The starting design is a 126-residue nanobody (VHH) that finds no well-defined position against its target, a bacterial protein known as Pathogenicity locus (the sequence may cover just one domain). All structures and outcomes here come from computation, and none has been measured in the laboratory.

Target sequence: MESDLRQIPGVGKAVEADLHGMGIHRVEELVGQDPEELYDRLMLEQGAYVDRCMLYVFRCAVYYAEGGREPEKLRWWNWKDSKTP

Starting design: EVQLVESGGGLVQPGGSLRLSCAASGFIFDNHYMYWVRQAPGKGLEWVATIGKRGDEAYYVDSVKGRFTISRDNAKKSLYLQMNSLRAEDTAVYYCARFRSRRRYYVYSLGELIYRGQGTLVTVSS

Modelled complex:
Amino acid sequence: MESDLRQIPGVGKAVEADLHGMGIHRVEELVGQDPEELYDRLMLEQGAYVDRCMLYVFRCAVYYAEGGREPEKLRWWNWKDSKTP
Amino acid sequence: EVQLVESGGGLVQPGGSLRLSCAASGFIFDNHYMYWVRQAPGKGLEWVATIGKRGDEAYYVDSVKGRFTISRDNAKKSLYLQMNSLRAEDTAVYYCARFRSRRRYYVYSLGELIYRGQGTLVTVSS
Repeated sequence: MESDLRQIPGVGKAVEADLHGMGIHRVEELVGQDPEELYDRLMLEQGAYVDRCMLYVFRCAVYYAEGGREPEKLRWWNWKDSKTP
Repeated sequence: EVQLVESGGGLVQPGGSLRLSCAASGFIFDNHYMYWVRQAPGKGLEWVATIGKRGDEAYYVDSVKGRFTISRDNAKKSLYLQMNSLRAEDTAVYYCARFRSRRRYYVYSLGELIYRGQGTLVTVSS
């Protein structure tokens, strides 16, 4: 059975592979995960800086996994950092 | 304040074993994923292993899979790394680590992501 992770907006083949490497194989396993922790784990485990857009993808992915379906929130680029201090 | 103190390093022959320990204080240990990272002479930090909050999930860099085991004791606020079948390339200073609190600053290196202790030296040589 293919992973259901590819159902998540912004999660293509490369992002799916990254999630697999962190032990996340199904959408339900993203429920309750901290997107900041996922992003930091990815950078630590890869030993390299990862573009901050990956954090936005992870924020969107957790929202989706927790049942979120609002069209604007399924656009991963809308999860960029707040402009307020 | 966050404090991490590593111990258990030493000189061993190839094929030998060591068990590293880390005493944690100054934070709620159970709320954090914990990590072992290492730094070989003249090299940057390298991730070694990850353990989840309850100790029921663990992940390893490919070069140590099957040889190293990460574990934790939340009651003792302690992290461990059992290292078996040691090789010369495992020679490094080993650090117990957790991620720093949420930040909005641009990150230049792995060292900026983590709290770590002073480390414990593991030397594997004939």

Residues are numbered sequentially along each chain, not by an antibody scheme. Substitutions are always in the binder, and each mutant is built from and compared with the running best, initially the starting design.

## Mutant 1

How would you characterise the binding outcome of Y106S/S109H/L110I?

Predicted binding is greatly improved, and this becomes the running best. The binder now settles into a defined pose, with CDR3 placing S106 against target Y49 and I110 against target G47. Binder H109 has no lasting partner. The three substitutions arrive together, so none can claim the gain alone.

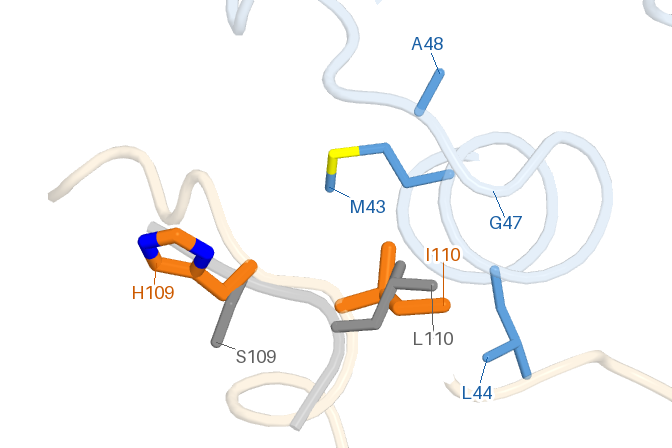
L110I and S109H near target M43, L44, G47 and A48, with old side chains gray, new ones orange and target residues blue. In every panel, a dashed line is a polar contact in that particular model; the text goes by what most predictions agree on, which may be fewer bonds.

## Mutant 2

Can you tell whether I110L/L113A damages the interface?

Yes, predicted binding suffers badly. In the running best, I110 rests on target G47 and L113 on target M43 and L44, whereas the mutant has no reliable pose. Reshaping one CDR3 side chain and shortening the other probably spoils the fit to this nonpolar patch.

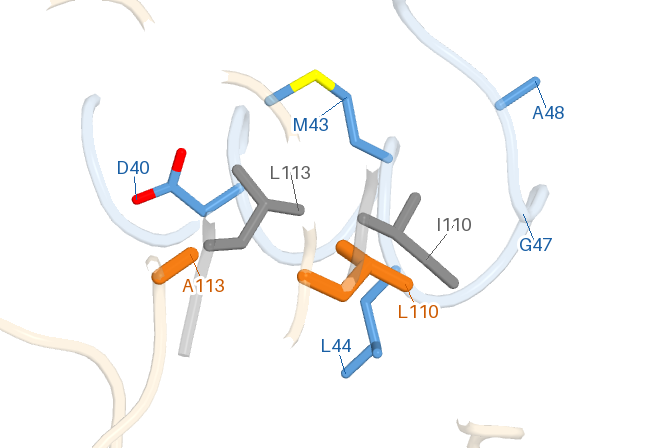
I110L/L113A beside target D40, M43, L44, G47 and A48.

## Mutant 3

How does Y59F/F99Y affect the thermodynamic favourability of binding?

It is predicted to go down. In CDR2, F59 keeps target M22 and G23 but loses R41. In CDR3, Y99 gains a hydrogen bond to target D40 while leaving R41 and L44. The pose shifts, and binder R103 loses its salt bridge to target D40 and backbone hydrogen bond to target R52. The new bond apparently cannot repay these losses.

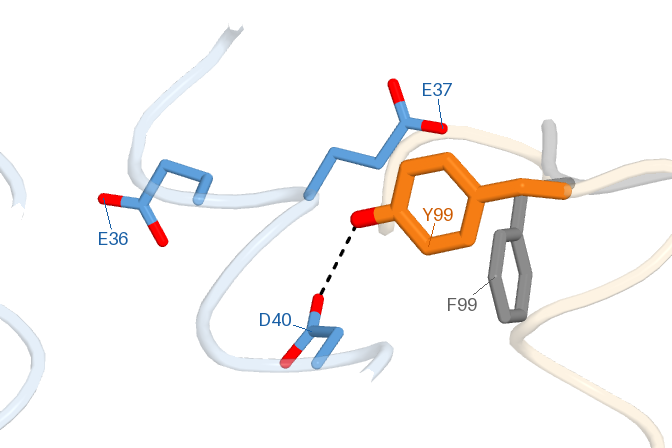
F99Y near target E36, E37 and D40, with the old binder overlaid on the new pose.

## Mutant 4

What is the binding outcome of Y33D/R104W/L113M?

Modelled binding is severely impaired, and no clear pose remains. Previously Y33 in CDR1 lay against target E37, L113 covered target M43 and L44, and R104 only grazed the surface. An aspartate facing E37 may be repelled, though the other substitutions could contribute.

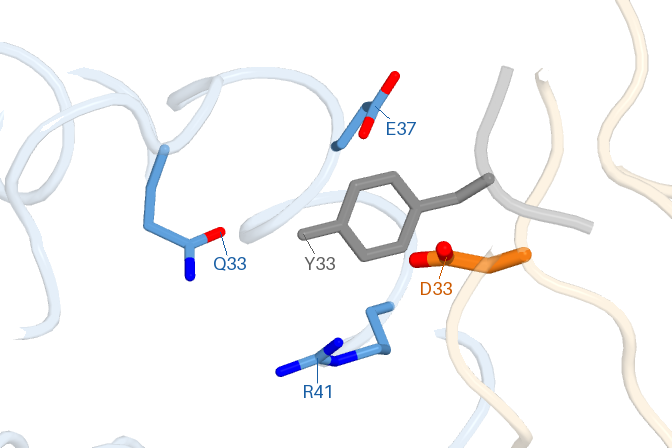
Y33D beside target Q33, E37 and R41.

## Mutant 5

Does Y33S/I110A harm the interface?

Yes, binding is expected to suffer greatly. With small side chains replacing Y33 on target E37 and I110 on target G47, the binder can no longer be placed reliably. It probably gives up too much packing surface.

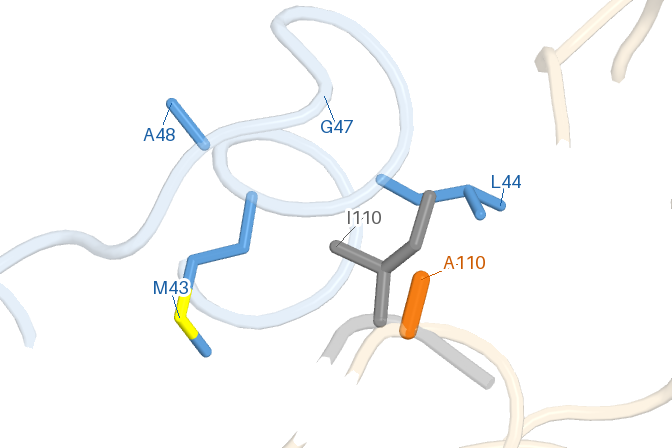
I110A, overlaid on the earlier pose, near target M43, L44, G47 and A48.

## Mutant 6

What happens to the favourability of binding with Y108G/G111S?

It is predicted to rise, making this the running best. Y108 had packed against target Y49, and G108 instead forms a backbone-to-backbone hydrogen bond with it, perhaps because glycine lets the loop approach closely. Binder position 111 has no steady partner before or after.

The pose also moves. Binder Y33 reaches target D34 and binder W47 meets target M22, while binder Y35 trades target R41 for E37.

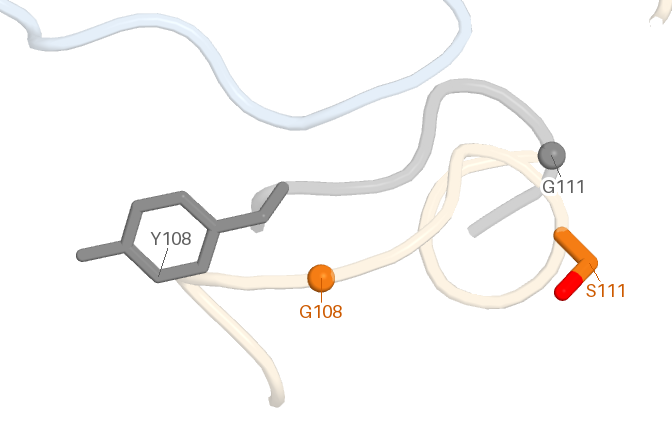
Y108G/G111S, with the old binder overlaid on the new pose and no target residue close enough to draw.

## Mutant 7

How would you describe binding after V107I/I114L?

Predicted binding is impaired. V107 had brushed target Y49, a touch that I107 lacks, while L114 meets target L44 as I114 did. Binder F99 loses target M43, and binder L113 moves from target Y49 to M43. Even conservative substitutions seem able to unsettle neighbouring packing.

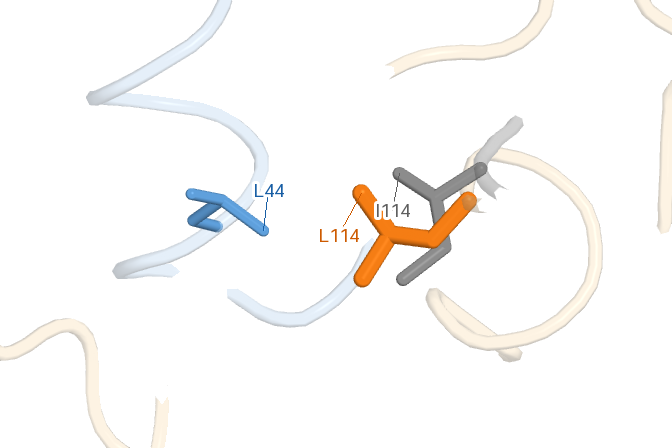
I114L beside target L44.

## Mutant 8

Would you expect D56S/S101D to damage the interface?

No, it is predicted to benefit binding, and both substitutions join the running best. Neither position holds a target contact before or after. However, binder R102 gains salt bridges to target E36 and D40, despite approaching the positive target R52, and binder R103 releases D40. The benefit may therefore come indirectly, through a rearranged CDR3.

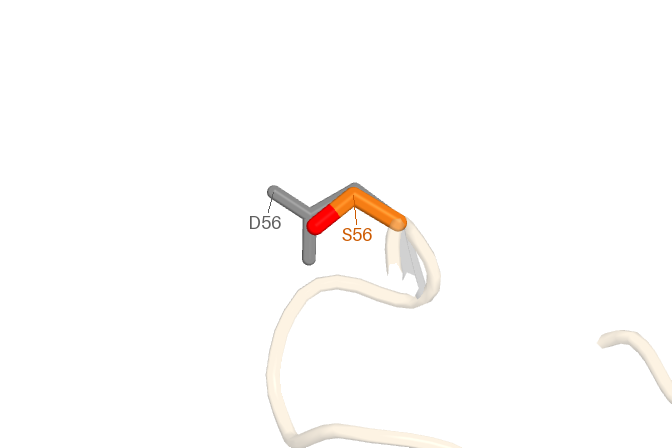
D56S, with no target residue near enough to draw.

## Mutant 9

How is the favourability of binding affected by Y59K/F99N?

It falls steeply in the prediction, leaving no dependable pose. Y59 had lain against target Q33 and R41, and F99 against target D40 and L44. Lysine may be repelled by R41, and asparagine offers L44 little nonpolar surface.

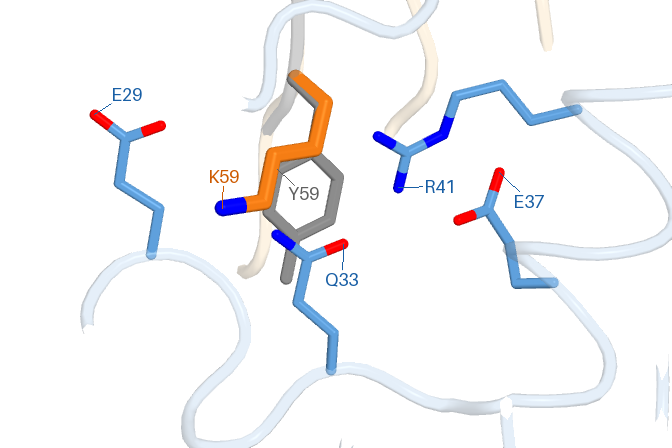
Y59K, overlaid on the earlier pose, near target E29, Q33, E37 and R41.

## Mutant 10

How does binding fare with Y35I/Y59S/F99Y?

Computed binding is greatly impaired, and the pose becomes uncertain. Y35 had hydrogen-bonded to target E37 and packed against E37 and L44. Isoleucine cannot make that bond, S59 removes the ring beside target Q33 and R41, and Y99 adds a hydroxyl near target D40 and L44. Any of these could contribute.

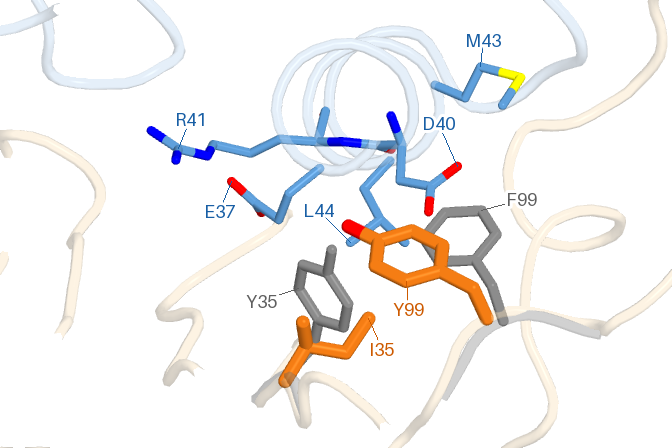
F99Y and Y35I, overlaid on the earlier pose, near target E37, D40, R41, M43 and L44.

## Mutant 11

Can you say whether Y33N/Y35R hurts the interface?

Yes, predicted binding suffers severely, with no settled pose. Y33 and Y35 had hydrogen-bonded to target D34 and E37, respectively. Arginine might seem suited to these acids, but opposite charge apparently does not replace the fit of the two tyrosines.

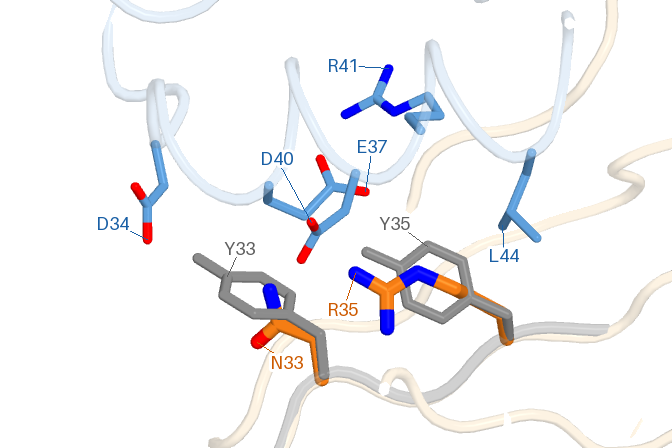
Y33N/Y35R, overlaid on the earlier pose, near target D34, E37, D40, R41 and L44.

## Mutant 12

What does Y59D/G108I do to the favourability of binding?

It is predicted to drop sharply, and the binder's placement becomes unclear. D59 lacks the ring that lay on target Q33 and R41, although its charge complements R41. The branched I108 may also hinder the backbone pairing that G108 made with target Y49.

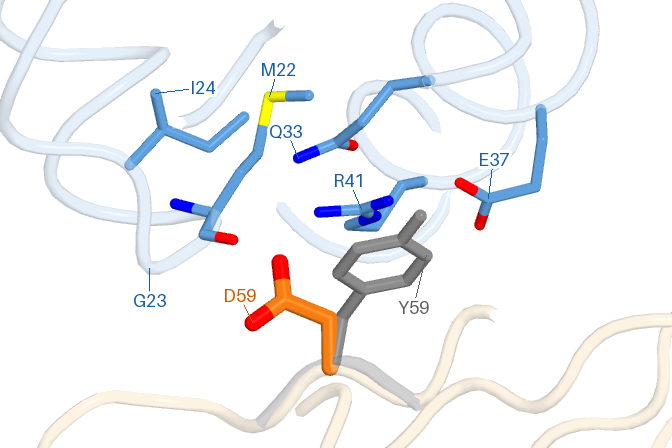
Y59D, overlaid on the earlier pose, near target M22, G23, Q33, E37 and R41.

## Mutant 13

How would you characterise binding with R103E/R104Y?

Predicted binding is improved, and this mutant becomes the running best. Neither position touches the target steadily in either design, but neighbouring binder Y105 gains packing against target Y49. Replacing the arginines may help the loop present that tyrosine.

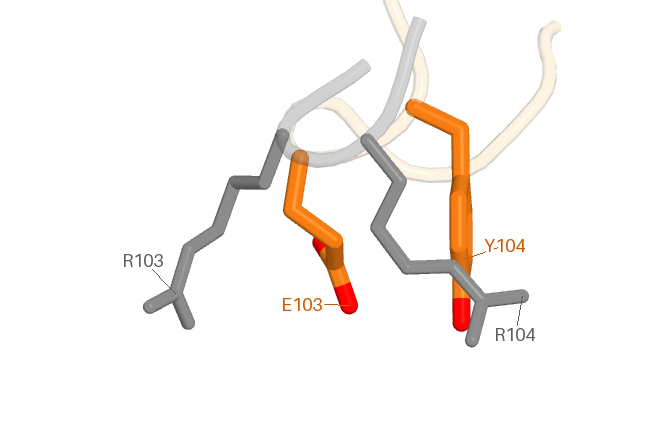
R103E/R104Y, with no target residue within drawing distance.

## Mutant 14

Is the interface damaged by I110L/L113R?

Yes, modelled binding suffers greatly. L110 still covers target M43, L44 and G47 but loses the backbone hydrogen bond to G47. R113, like the leucine before it, meets target M43 and Y49, yet brings a charge to a largely nonpolar site. The disturbance appears to spread, as binder Y105 loses its hydrogen bond to target D40 and its packing with M43 and Y49.

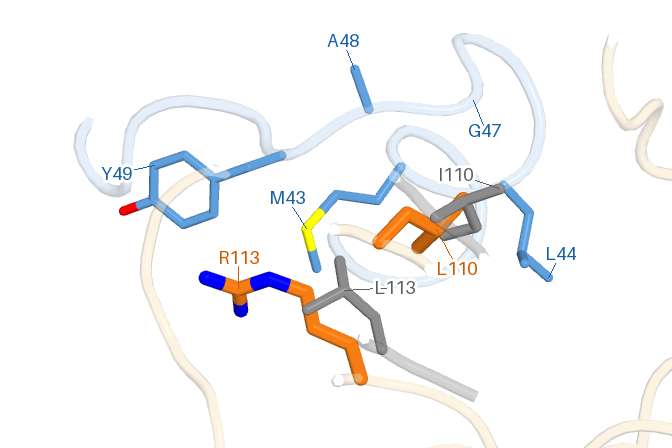
I110L/L113R beside target M43, L44, G47, A48 and Y49.

## Mutant 15

How does the favourability of binding respond to Y33L/I110V?

It is computed to fall a long way. L33 still touches target E37 but loses the tyrosine's packing and hydrogen bond with target D34. V110 keeps the partners of I110, including the backbone bond to target G47. This points towards Y33L, although the smaller valine may also pack less well.

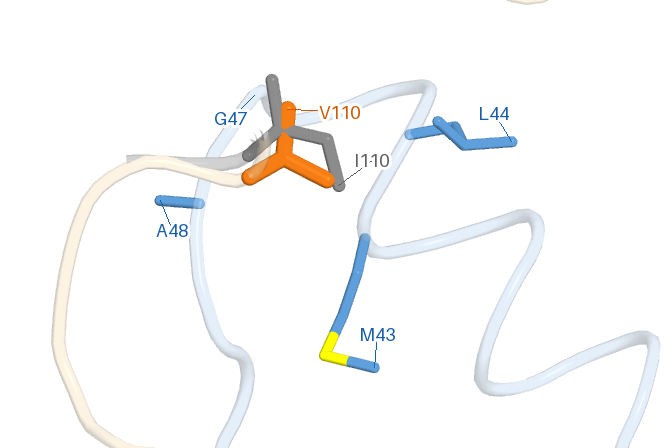
I110V beside target M43, L44, G47 and A48.

## Mutant 16

What binding outcome follows from Y33M/L113V?

Predicted binding is heavily impaired, and no convincing pose emerges. Methionine cannot reproduce the hydrogen bond from Y33 to target D34, and valine may be too short to span target M43 and Y49 as L113 did.

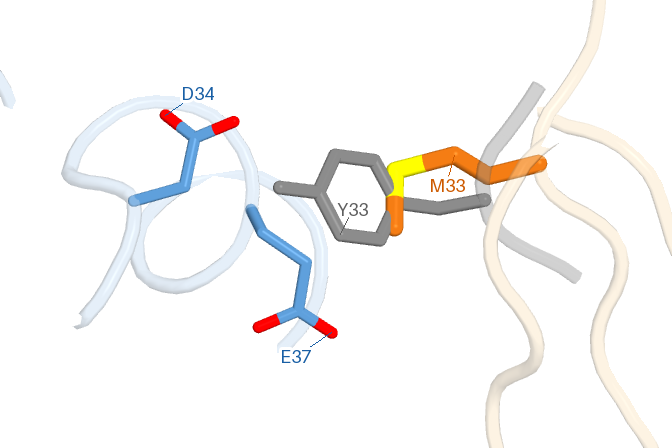
Y33M beside target D34 and E37.

## Mutant 17

Would Y35W/Y59R compromise the interface?

Yes, binding is expected to suffer badly. W35 spreads over target D40 and R41 as well as E37 and L44, but both it and binder T50 lack the earlier hydrogen bonds to E37. R59 keeps target Q33, while packing on target R41 gives way to a close approach of positive charges. Wider contact seems a poor exchange for matched polar chemistry.

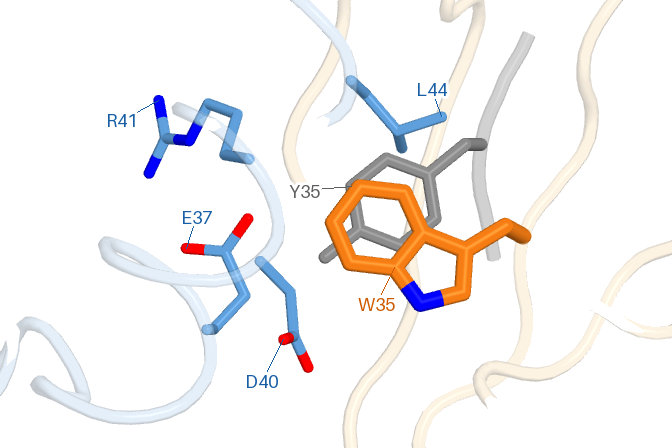
Y35W beside target E37, D40, R41 and L44.

## Mutant 18

How is binding favourability affected by Y59S/R102N?

It is predicted to go far down. S59 hydrogen-bonds to target R41 but gives up the ring's packing on Q33 and R41. N102 only skims target E36, where R102 made a salt bridge. These losses appear to outweigh both the new bond and any relief of repulsion from target R52.

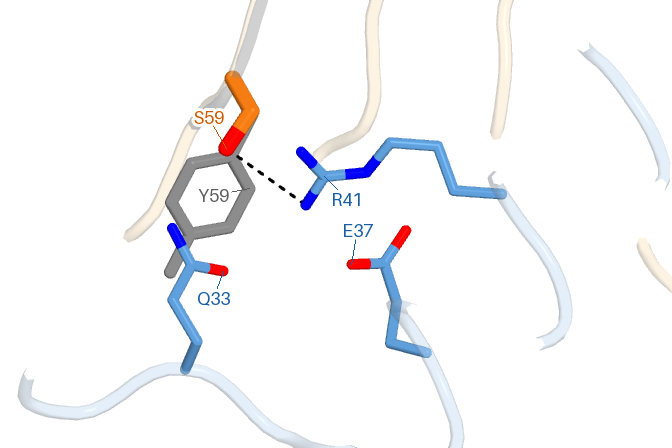
Y59S beside target Q33, E37 and R41.

## Mutant 19

How would you describe the binding outcome of Y33F/Y35L?

Modelled binding is greatly impaired, and the binder loses its defined position. Neither new side chain has the hydroxyl with which Y33 and Y35 could bond to target D34 and E37. Nonpolar bulk alone seems insufficient against these acids.

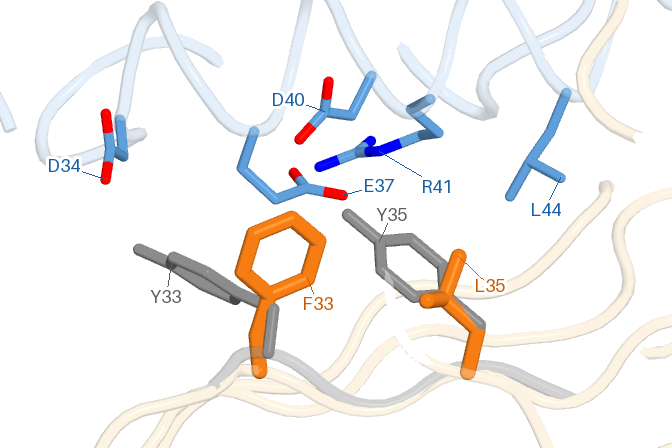
Y33F/Y35L, overlaid on the earlier pose, near target D34, E37, D40, R41 and L44.

## The resulting design

The overall best is mutant 13, which is predicted to bind far better than the starting design and has a confidently modelled interface. It carries D56S/S101D/R103E/R104Y/Y106S/Y108G/S109H/L110I/G111S.

Final design: EVQLVESGGGLVQPGGSLRLSCAASGFIFDNHYMYWVRQAPGKGLEWVATIGKRGSEAYYVDSVKGRFTISRDNAKKSLYLQMNSLRAEDTAVYYCARFRDREYYSVGHISELIYRGQGTLVTVSS

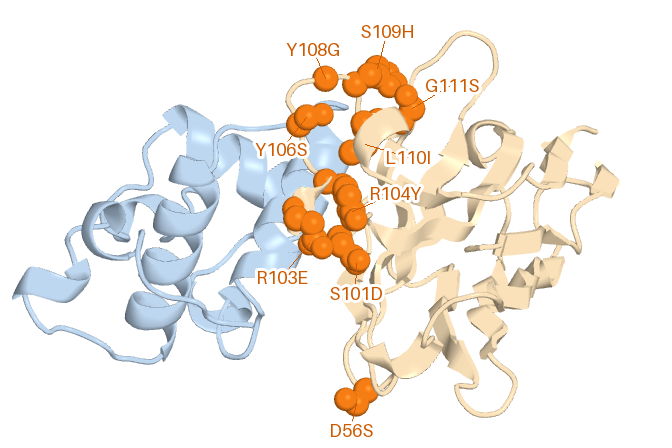
The whole final complex, with the target pale blue, the binder pale orange and side chains that differ from the start as orange spheres.

Every mutant combines substitutions, so preferences at single positions are inferences. Along the target's acidic stretch, the predictions favour tyrosines that both pack and hydrogen-bond: binder Y33 at target D34, Y35 at target E37 (supported by binder T50), and Y105 at target D40. Binder R102 adds a salt bridge to target E36. Beside target R41, they favour the uncharged ring of binder Y59, with framework W47 also covering target M22, R41, L44 and E45.

Around target M43, L44 and Y49, the predictions favour closely fitting nonpolar side chains, namely binder F99, V107, I110 and L113. They also favour a CDR3 backbone that pairs with the target's loop, binder G108 with target Y49 and binder I110 with target G47. Loop positions that make no contact are worth varying, since they may help place those that do.

The predictions favour avoiding substitutions that strip the CDR1 hydroxyls, replace the tyrosine at binder position 59, or shrink, reshape or charge the side chains over target M43 and L44, even when the replacement looks conservative or offers a complementary charge.